Mutating a minibinder against a putative pre-16S rRNA nuclease

The target is the putative pre-16S rRNA nuclease of Mycoplasmoides gallisepticum.

Target sequence: MYYVALDVGSRTLGIATGDGEFKIASPYCVISFNQYDFRQCLAELKEKTASFFYDFKFVIGMPKNIDQTKSSTTEMVENFIELLKANYKNEVIIYDESYTSIIADQLLIDNQIKAKKRKEKIDKLAAFVILQSFFDDDRYPK

Starting binder sequence: QKRKITLEEAKNALEFLDEMYDELFNGEDSEYFSEEDLEYLKRLMRRNMRKLERLIKILEEEEKQ

This is the structural model for those sequences.
Amino acid sequence: MYYVALDVGSRTLGIATGDGEFKIASPYCVISFNQYDFRQCLAELKEKTASFFYDFKFVIGMPKNIDQTKSSTTEMVENFIELLKANYKNEVIIYDESYTSIIADQLLIDNQIKAKKRKEKIDKLAAFVILQSFFDDDRYPK
Amino acid sequence: QKRKITLEEAKNALEFLDEMYDELFNGEDSEYFSEEDLEYLKRLMRRNMRKLERLIKILEEEEKQ
Repeated sequence: MYYVALDVGSRTLGIATGDGEFKIASPYCVISFNQYDFRQCLAELKEKTASFFYDFKFVIGMPKNIDQTKSSTTEMVENFIELLKANYKNEVIIYDESYTSIIADQLLIDNQIKAKKRKEKIDKLAAFVILQSFFDDDRYPK
Repeated sequence: QKRKITLEEAKNALEFLDEMYDELFNGEDSEYFSEEDLEYLKRLMRRNMRKLERLIKILEEEEKQ
């Protein structure tokens, strides 16, 4: 099965791809958009995925709130997922155990957007970690 | 239906990993990660690059047949 991992940010979408049989993830690209304009984001995502095969699944990282309160990041990702499901028939897997110190570091860098090239690299890294963590997680058949 | 990674996809994946590895290992961005996270990322990328190199050789041999 082929997988497309998405790291959802307020201004960027990090994308990684991988083959679940071989369990090999790779960074792919980053989509930049106006803050919270997920309709713009999805229009560009459709262009990036136009040549992909029908048999792929989305993997989306979801940060957990330990205090049981919904964060603004969680609400943002949930809103994105609603729009994604309205635009794609592909299965959407929510992976909520991938967030470690690497994801936390990315969130800090998002608040300090000083170099566009560096941010694109970090966003691809996060999507890559999400997908590879999912592949290495034996709780999920691939 | 099950989908198999193509030779072109494997080569592109290796190119993306190699570029990102060089930027992290030989580049300017290492100071934005903890040493632990950076070592984890580099180890993970090296593992996948080695797997892709082997897979590419297999797929190239299959195309010759």

All structures and binding outcomes here are computed predictions, not measurements.

The first variant is Glu23→Asp in binder helix 1, where the glutamate lies against target Lys121 and forms a salt bridge with it. The ranking is essentially unchanged, so the starting design remains the parent, the best design so far. Aspartate makes the same contacts, suggesting that either length of acid can reach the lysine.

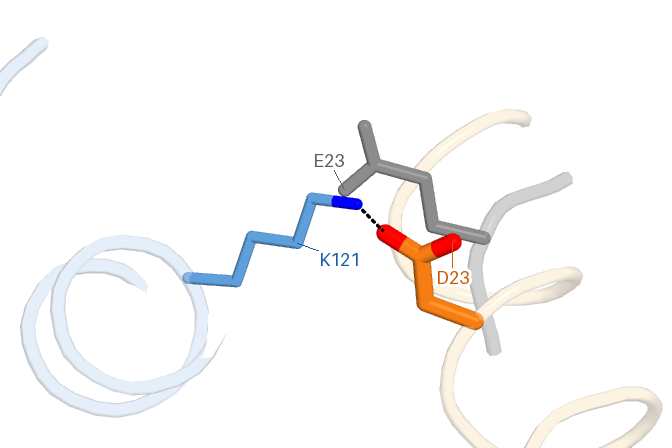
Glu23→Asp beside target Lys121, with the old side chain in gray, the new one in orange and the target in blue. The close-ups each come from a single predicted structure, whose polar contacts are dashed; the description keeps to bonds found in a majority of the models.

Asp29→Leu and Tyr32→Leu replace two helix 2 residues that touch target Arg118, the tyrosine with a hydrogen bond. The pair gives a predicted gain and becomes the parent. Leu29 now rests on target Ile122, while Leu32 grazes target Leu107 and Ile122. Matching aliphatic side chains to this nonpolar patch probably helps, though neither mutation can be credited alone.

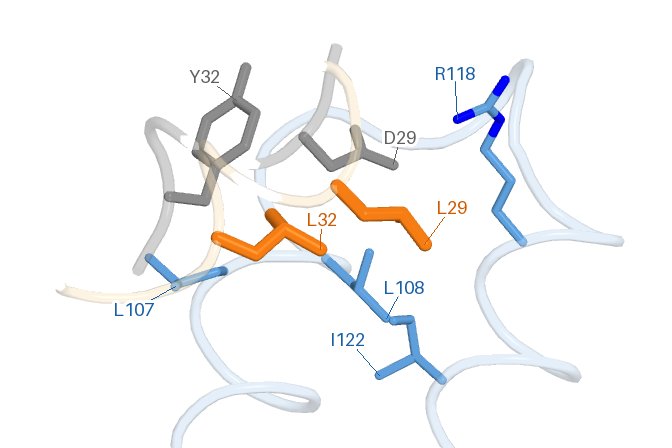
Asp29→Leu and Tyr32→Leu near target Leu107, Arg118 and Ile122, with the old binder overlaid on the new pose.

Ala13→Ile enlarges a helix 1 residue that sits against target Ser26. It is predicted to be tolerated without benefit, and is not kept. Isoleucine meets the same serine, a small polar partner that presumably offers little to the extra carbon.

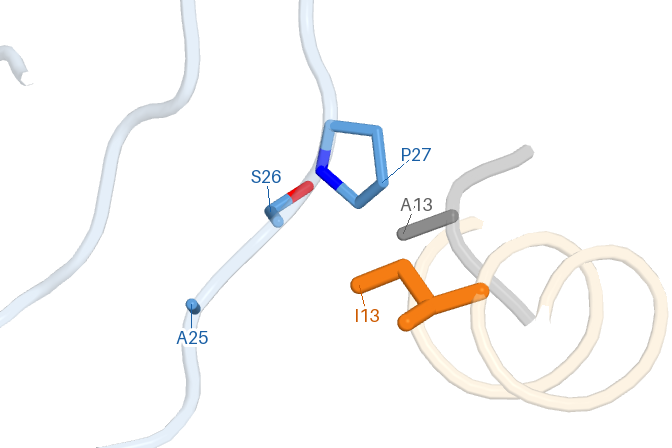
Ala13→Ile beside target Ala25, Ser26 and Pro27.

Ala13→Gln changes that position again, together with Asn48→Ile in helix 3. The asparagine hydrogen-bonds to the target's Ala25 backbone and Gln132, and touches its Phe128. The variant ranks level with the parent, which stays. Gln13 adds a hydrogen bond to target Ser26, while Ile48 contacts target Phe128 and Gln132 but gives up the asparagine's hydrogen bonds. The effects may cancel, or both may be small.

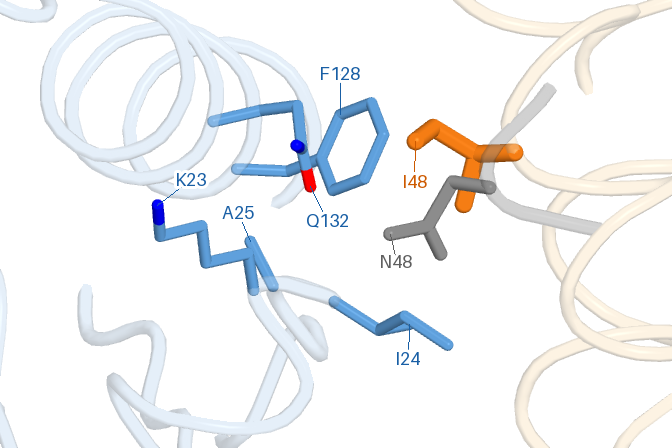
Asn48→Ile among target Ile24, Ala25, Phe128 and Gln132.

Phe16→Ala removes a helix 1 ring that lies across target Pro27, Lys121, Lys124 and Leu125. Predicted affinity increases greatly, and this is the new parent. Alanine touches only target Pro27, but its neighbors pick up packing: binder Leu17 on target Ser26, binder Met20 on target Pro27, and binder Glu23 on target Lys121. A few other contacts disappear. My reading is that the ring, for all it touches, keeps the helix from seating well.

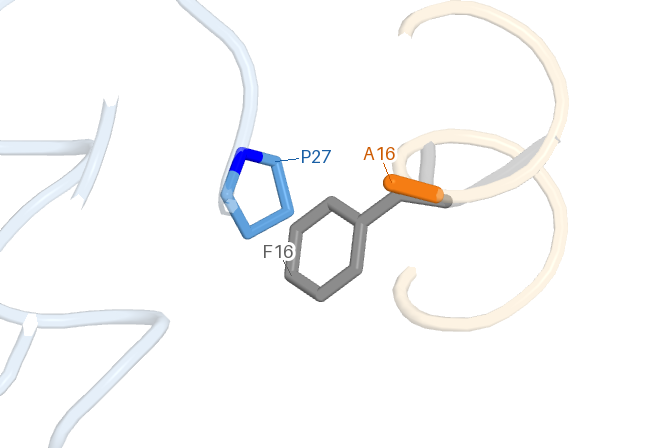
Phe16→Ala at target Pro27, with the old binder overlaid on the new pose.

In helix 3, Tyr40→Phe and Leu41→Phe alter residues that both contact target Ile102, the leucine also reaching target Leu125. The prediction hardly moves, and neither is kept. Phe40 has no lasting partner, while Phe41 lies on target Leu125 and Val129, apparently an even exchange of hydrophobic contacts.

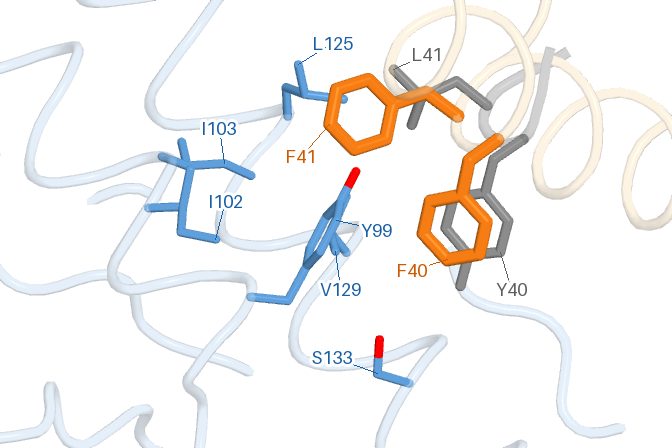
Tyr40→Phe and Leu41→Phe near target Ile102, Leu125 and Val129.

Arg3→Pro, Ala16→Leu and Phe33→Trp come together. In the parent, Arg3 in the N-terminal loop touches target Tyr54, Ala16 touches target Pro27, and loop residue Phe33 meets target Ile102, Ile109 and Leu125. The result is a large predicted loss, and the parent stands. Pro3 only skims the target, Leu16 still meets target Pro27, and Trp33 trades target Leu125 for Ile122. Renewed bulk at binder position 16 is a plausible cause, given the phenylalanine result, but it is not isolated here.

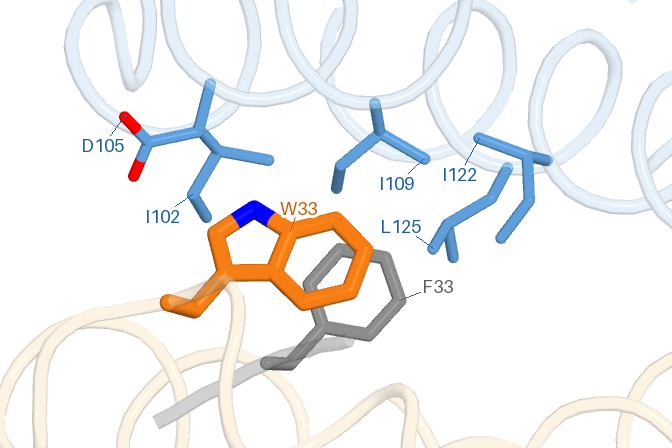
Phe33→Trp among target Ile102, Ile109, Ile122 and Leu125.

Ile5→Tyr changes a loop residue that brushes target Asp19 and Phe22, and Lys51→Phe a helix 3 residue resting on target Ile24. The pair is predicted to be neutral and is set aside. Tyr5 packs against the isoleucine's partners and hydrogen-bonds to the target's Ile24 backbone, while Phe51 covers target Phe22 and Ile24. The contacts do not explain why these additions bring no benefit.

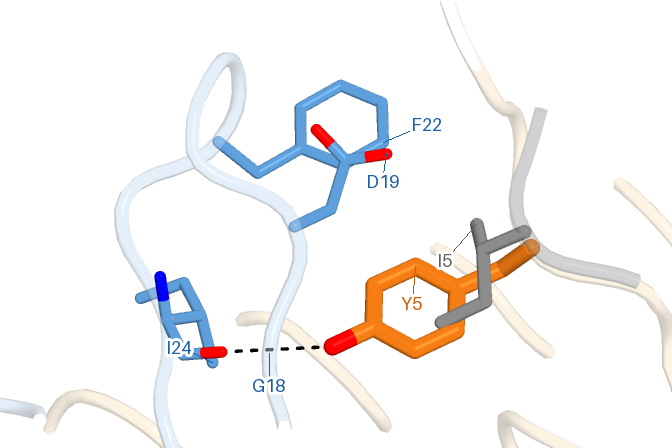
Ile5→Tyr beside target Asp19, Phe22 and Ile24.

The next variant combines Glu28→Tyr, Leu29→Asn and Asp37→Thr. In helix 2, Glu28 forms a salt bridge with target Arg118, and Leu29 contacts target Arg118, Lys121 and Ile122. Asp37, in helix 3, hydrogen-bonds to the target's Ser101 and touches its Ile102, close to the like charge of its Asp105. The variant ranks lower and is dropped. Tyr28 stays on the arginine without a salt bridge, and Asn29 and Thr37 make only glancing contacts. Those losses probably outweigh any relief of charge repulsion.

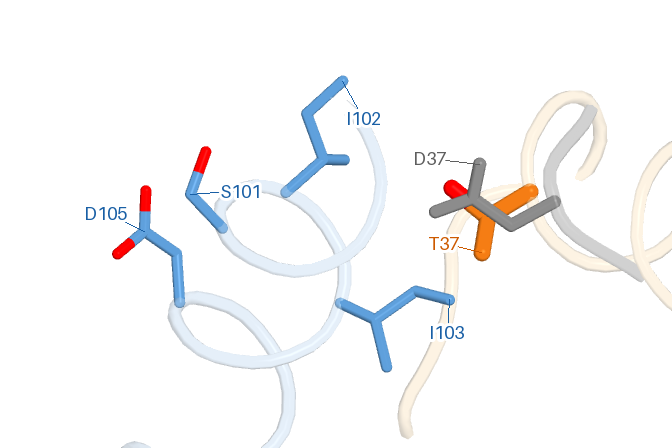
Asp37→Thr near target Ser101, Ile102, Ile103 and Asp105.

Arg3→Tyr, at the contact with target Tyr54, is paired with Glu23→Asp, at the salt bridge to target Lys121. Predicted affinity stays about the same, and the parent is retained. Tyr3 lies on target Phe22 instead and Asp23 preserves the bridge, so both look like equivalent trades.

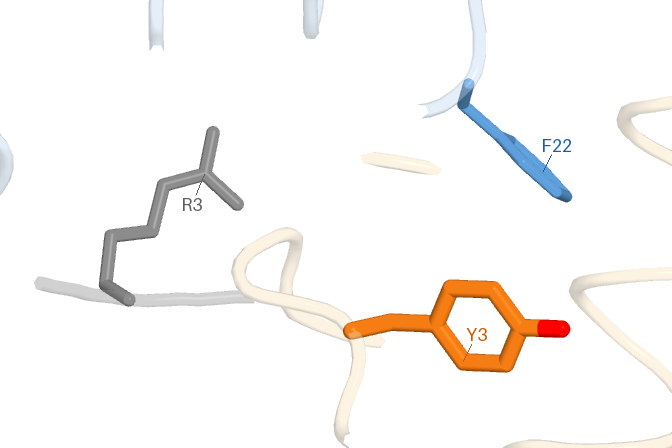
Arg3→Tyr at target Phe22, with the old binder overlaid on the new pose.

Met20→Trp changes a helix 1 side chain lying among target Pro27, Lys124 and Leu125. This mutation is predicted to be severely damaging, so methionine stays. Tryptophan keeps those partners and adds target Lys121, but binder Ala16 and Leu17 both lose target Pro27. The rigid indole probably props the helix away from a surface that flexible methionine can fit.

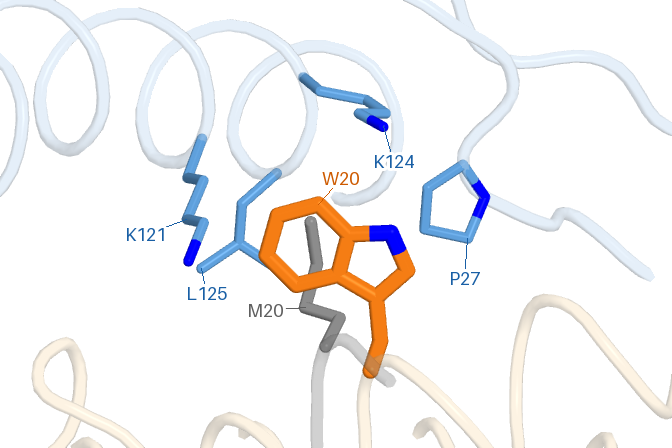
Met20→Trp among target Pro27, Lys121, Lys124 and Leu125.

Leu29→Tyr, Phe33→Val and Asp37→Ile are made together. On the target, the leucine touches Arg118, Lys121 and Ile122, the phenylalanine Ile102, Ile109 and Leu125, and the aspartate Ser101 and Ile102. The variant ranks far below the parent and is discarded. Tyr29 retains only target Arg118, Val33 shifts to target Leu107, and Ile37 meets target Ile103 and Gln106. Lost packing on target Ile122 and Leu125 may be the cost, though the blame cannot be divided.

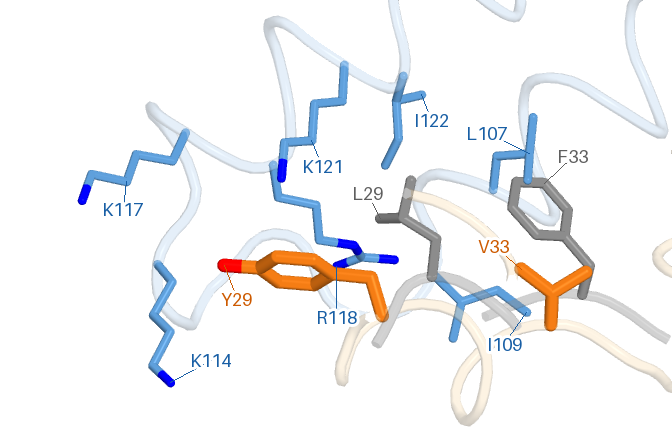
Leu29→Tyr and Phe33→Val near target Leu107, Ile109, Arg118 and Ile122.

Gln1→Leu, Glu9→Met and Leu24→Tyr affect the N-terminus and helix 1. Gln1 has no stable partner, Glu9 touches and hydrogen-bonds to target Tyr54, and Leu24 grazes target Leu125. Predicted affinity decreases, and none is carried forward. Leu1 remains free, Met9 contacts target Tyr2 and Tyr54, and Tyr24 rests on target Leu125. The missing hydrogen bond may matter, as may binder Arg3 leaving target Tyr54.

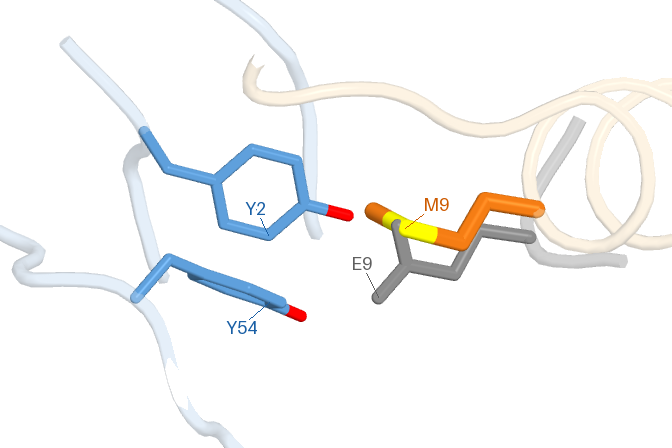
Glu9→Met beside target Tyr2 and Tyr54.

Glu28→Asp shortens the acid paired with target Arg118, while Leu44→Met and Met45→Val change helix 3 residues on target Phe128, the leucine also touching target Gln132. The combination is predicted to be advantageous and becomes the parent. Met44 and Val45 keep their predecessors' partners. Asp28 still touches the arginine but bridges to target Lys121, binder Glu31 now pairs with target Arg118, and binder Leu29 reaches target Leu125. Better charge pairing could account for the gain, as could a better fit around target Phe128.

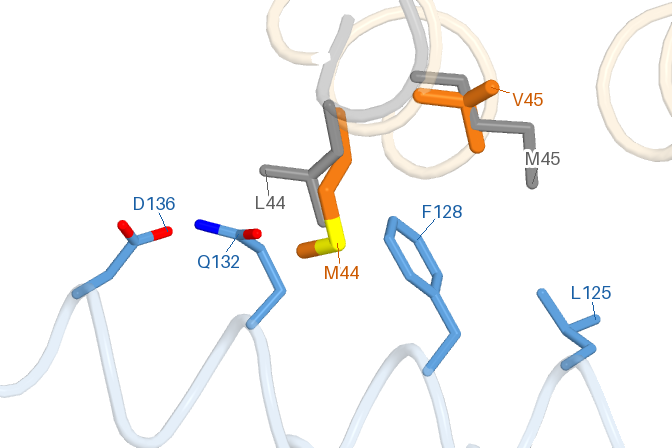
Leu44→Met and Met45→Val near target Leu125, Phe128 and Gln132.

Leu17→Gln puts an amide where helix 1 contacts target Ser26, Pro27 and Phe128. This is a predicted loss, and leucine is retained. Glutamine hydrogen-bonds to the target's Ala25 backbone, but the leucine's packing disappears and binder Asn48 loses its own bond to that backbone. The new polar contact seems a poor substitute for nonpolar packing.

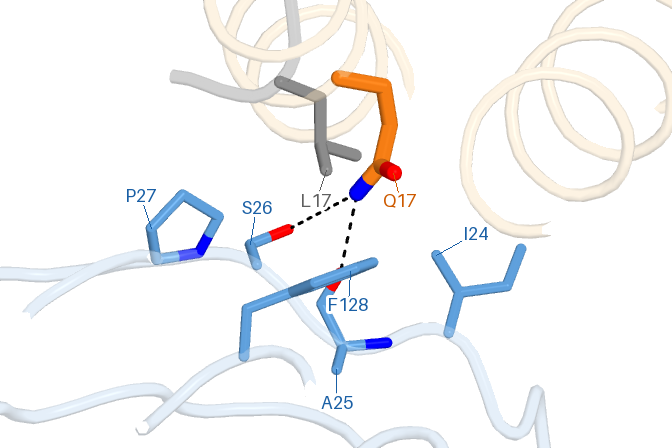
Leu17→Gln among target Ala25, Ser26, Pro27 and Phe128.

Lys4→Ile and Ala13→Ser change a loop residue with no persistent contact and a helix residue just touching target Ser26. The ranking does not shift appreciably, so the parent stays. Ile4 brushes target Asp19 and Ser13 hydrogen-bonds to target Ser26, perhaps merely replacing a bond to water.

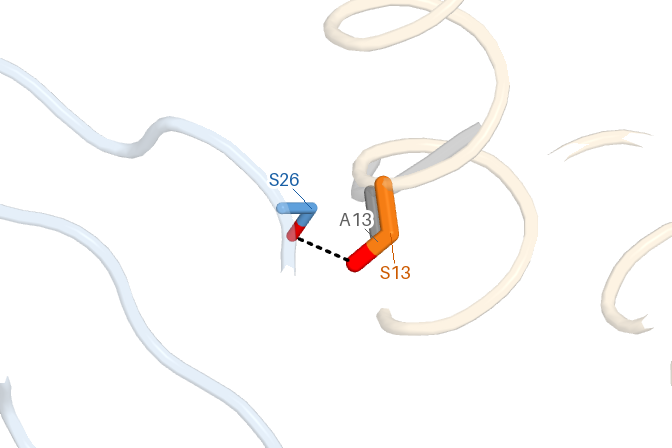
Ala13→Ser beside target Ser26.

Glu23→Asp and Glu31→Asp shorten the acids paired with target Lys121 and Arg118, respectively, while Glu53→Arg reverses a helix 3 charge with no regular target partner. All three together are predicted to be tolerated, with no gain, and are not kept. Both salt bridges survive and Arg53 stays unengaged, suggesting again that these flexible basic partners accept either acid.

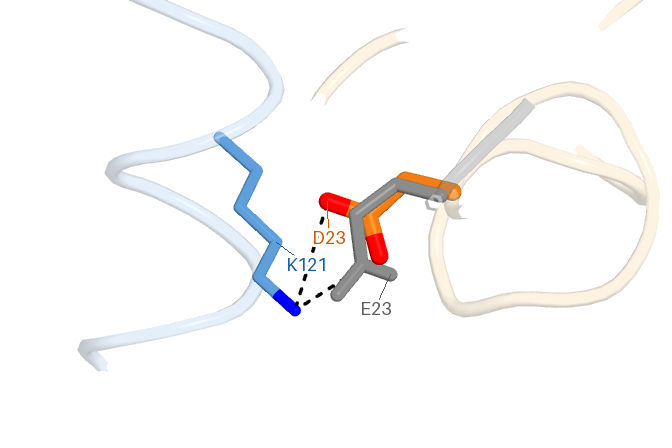
Glu23→Asp next to target Lys121.

Met20→Phe and Phe33→Leu alter two residues on target Leu125, with the methionine also contacting target Pro27, Lys124 and Phe128. Predicted affinity decreases sharply, and the parent is kept. Leu33 preserves its contact, but Phe20 lacks target Lys124, binder Leu17 loses target Pro27, and binder Leu29 loses target Leu125. As with tryptophan, a ring at position 20 appears to unseat its neighbors, although Leu33 may contribute.

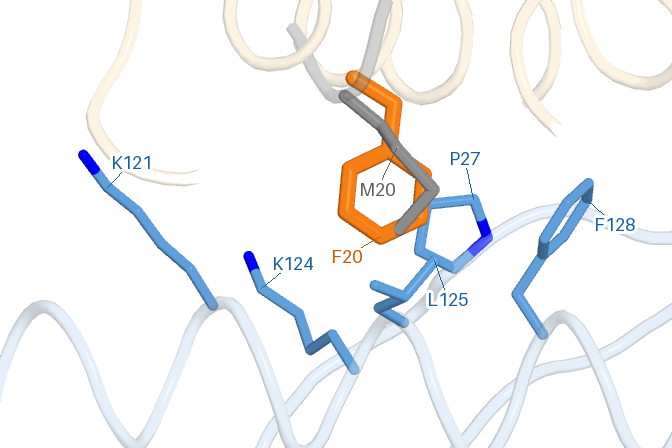
Met20→Phe among target Pro27, Lys124, Leu125 and Phe128.

The best design overall carries Phe16→Ala, Glu28→Asp, Asp29→Leu, Tyr32→Leu, Leu44→Met and Met45→Val. It ranks far higher than the start, and its interface is predicted with confidence.

Final binder sequence: QKRKITLEEAKNALEALDEMYDELFNGDLSELFSEEDLEYLKRMVRRNMRKLERLIKILEEEEKQ

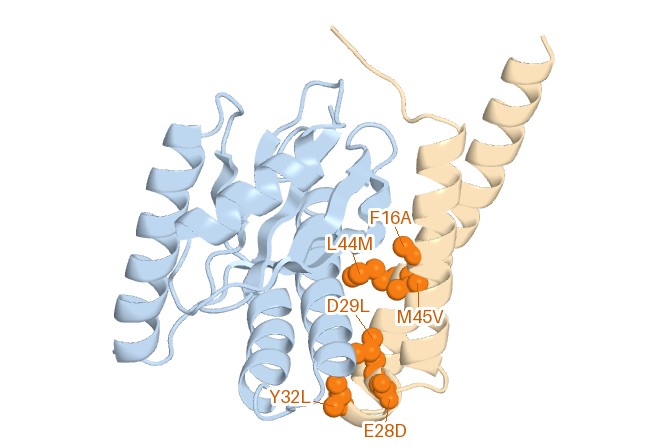
The final complex, with the target in pale blue, the binder in pale orange and side chains that differ from the start as orange spheres.

The predictions favor a binder that fits closely over the target's Pro27, Ile122, Leu125 and Phe128. The clearest evidence is in binder helix 1, where single mutations support a small alanine at 16, a nonpolar leucine at 17 and a flexible methionine at 20. Binder Leu29 and Leu32 cover target Ile122, and binder Met44 and Val45 cover target Phe128, though these are supported only in combinations. Every variant replacing binder Phe33 ranks far lower, always with other mutations present.

Around that core, the favored design places acids at binder positions 23, 28 and 31, facing target Lys121 and Arg118, with either length accepted at 23 and 31. It also retains binder Asn48, bonded to target Ala25 and Gln132, and binder Arg47, paired with target Asp136, though neither is shown to be essential. Extra contacts from binder positions 5, 13 and 51 bring no predicted benefit in the variants tried. The predictions argue against bulk at 16, aromatic rings at 20, and polar replacements for leucine at 17 and probably 29.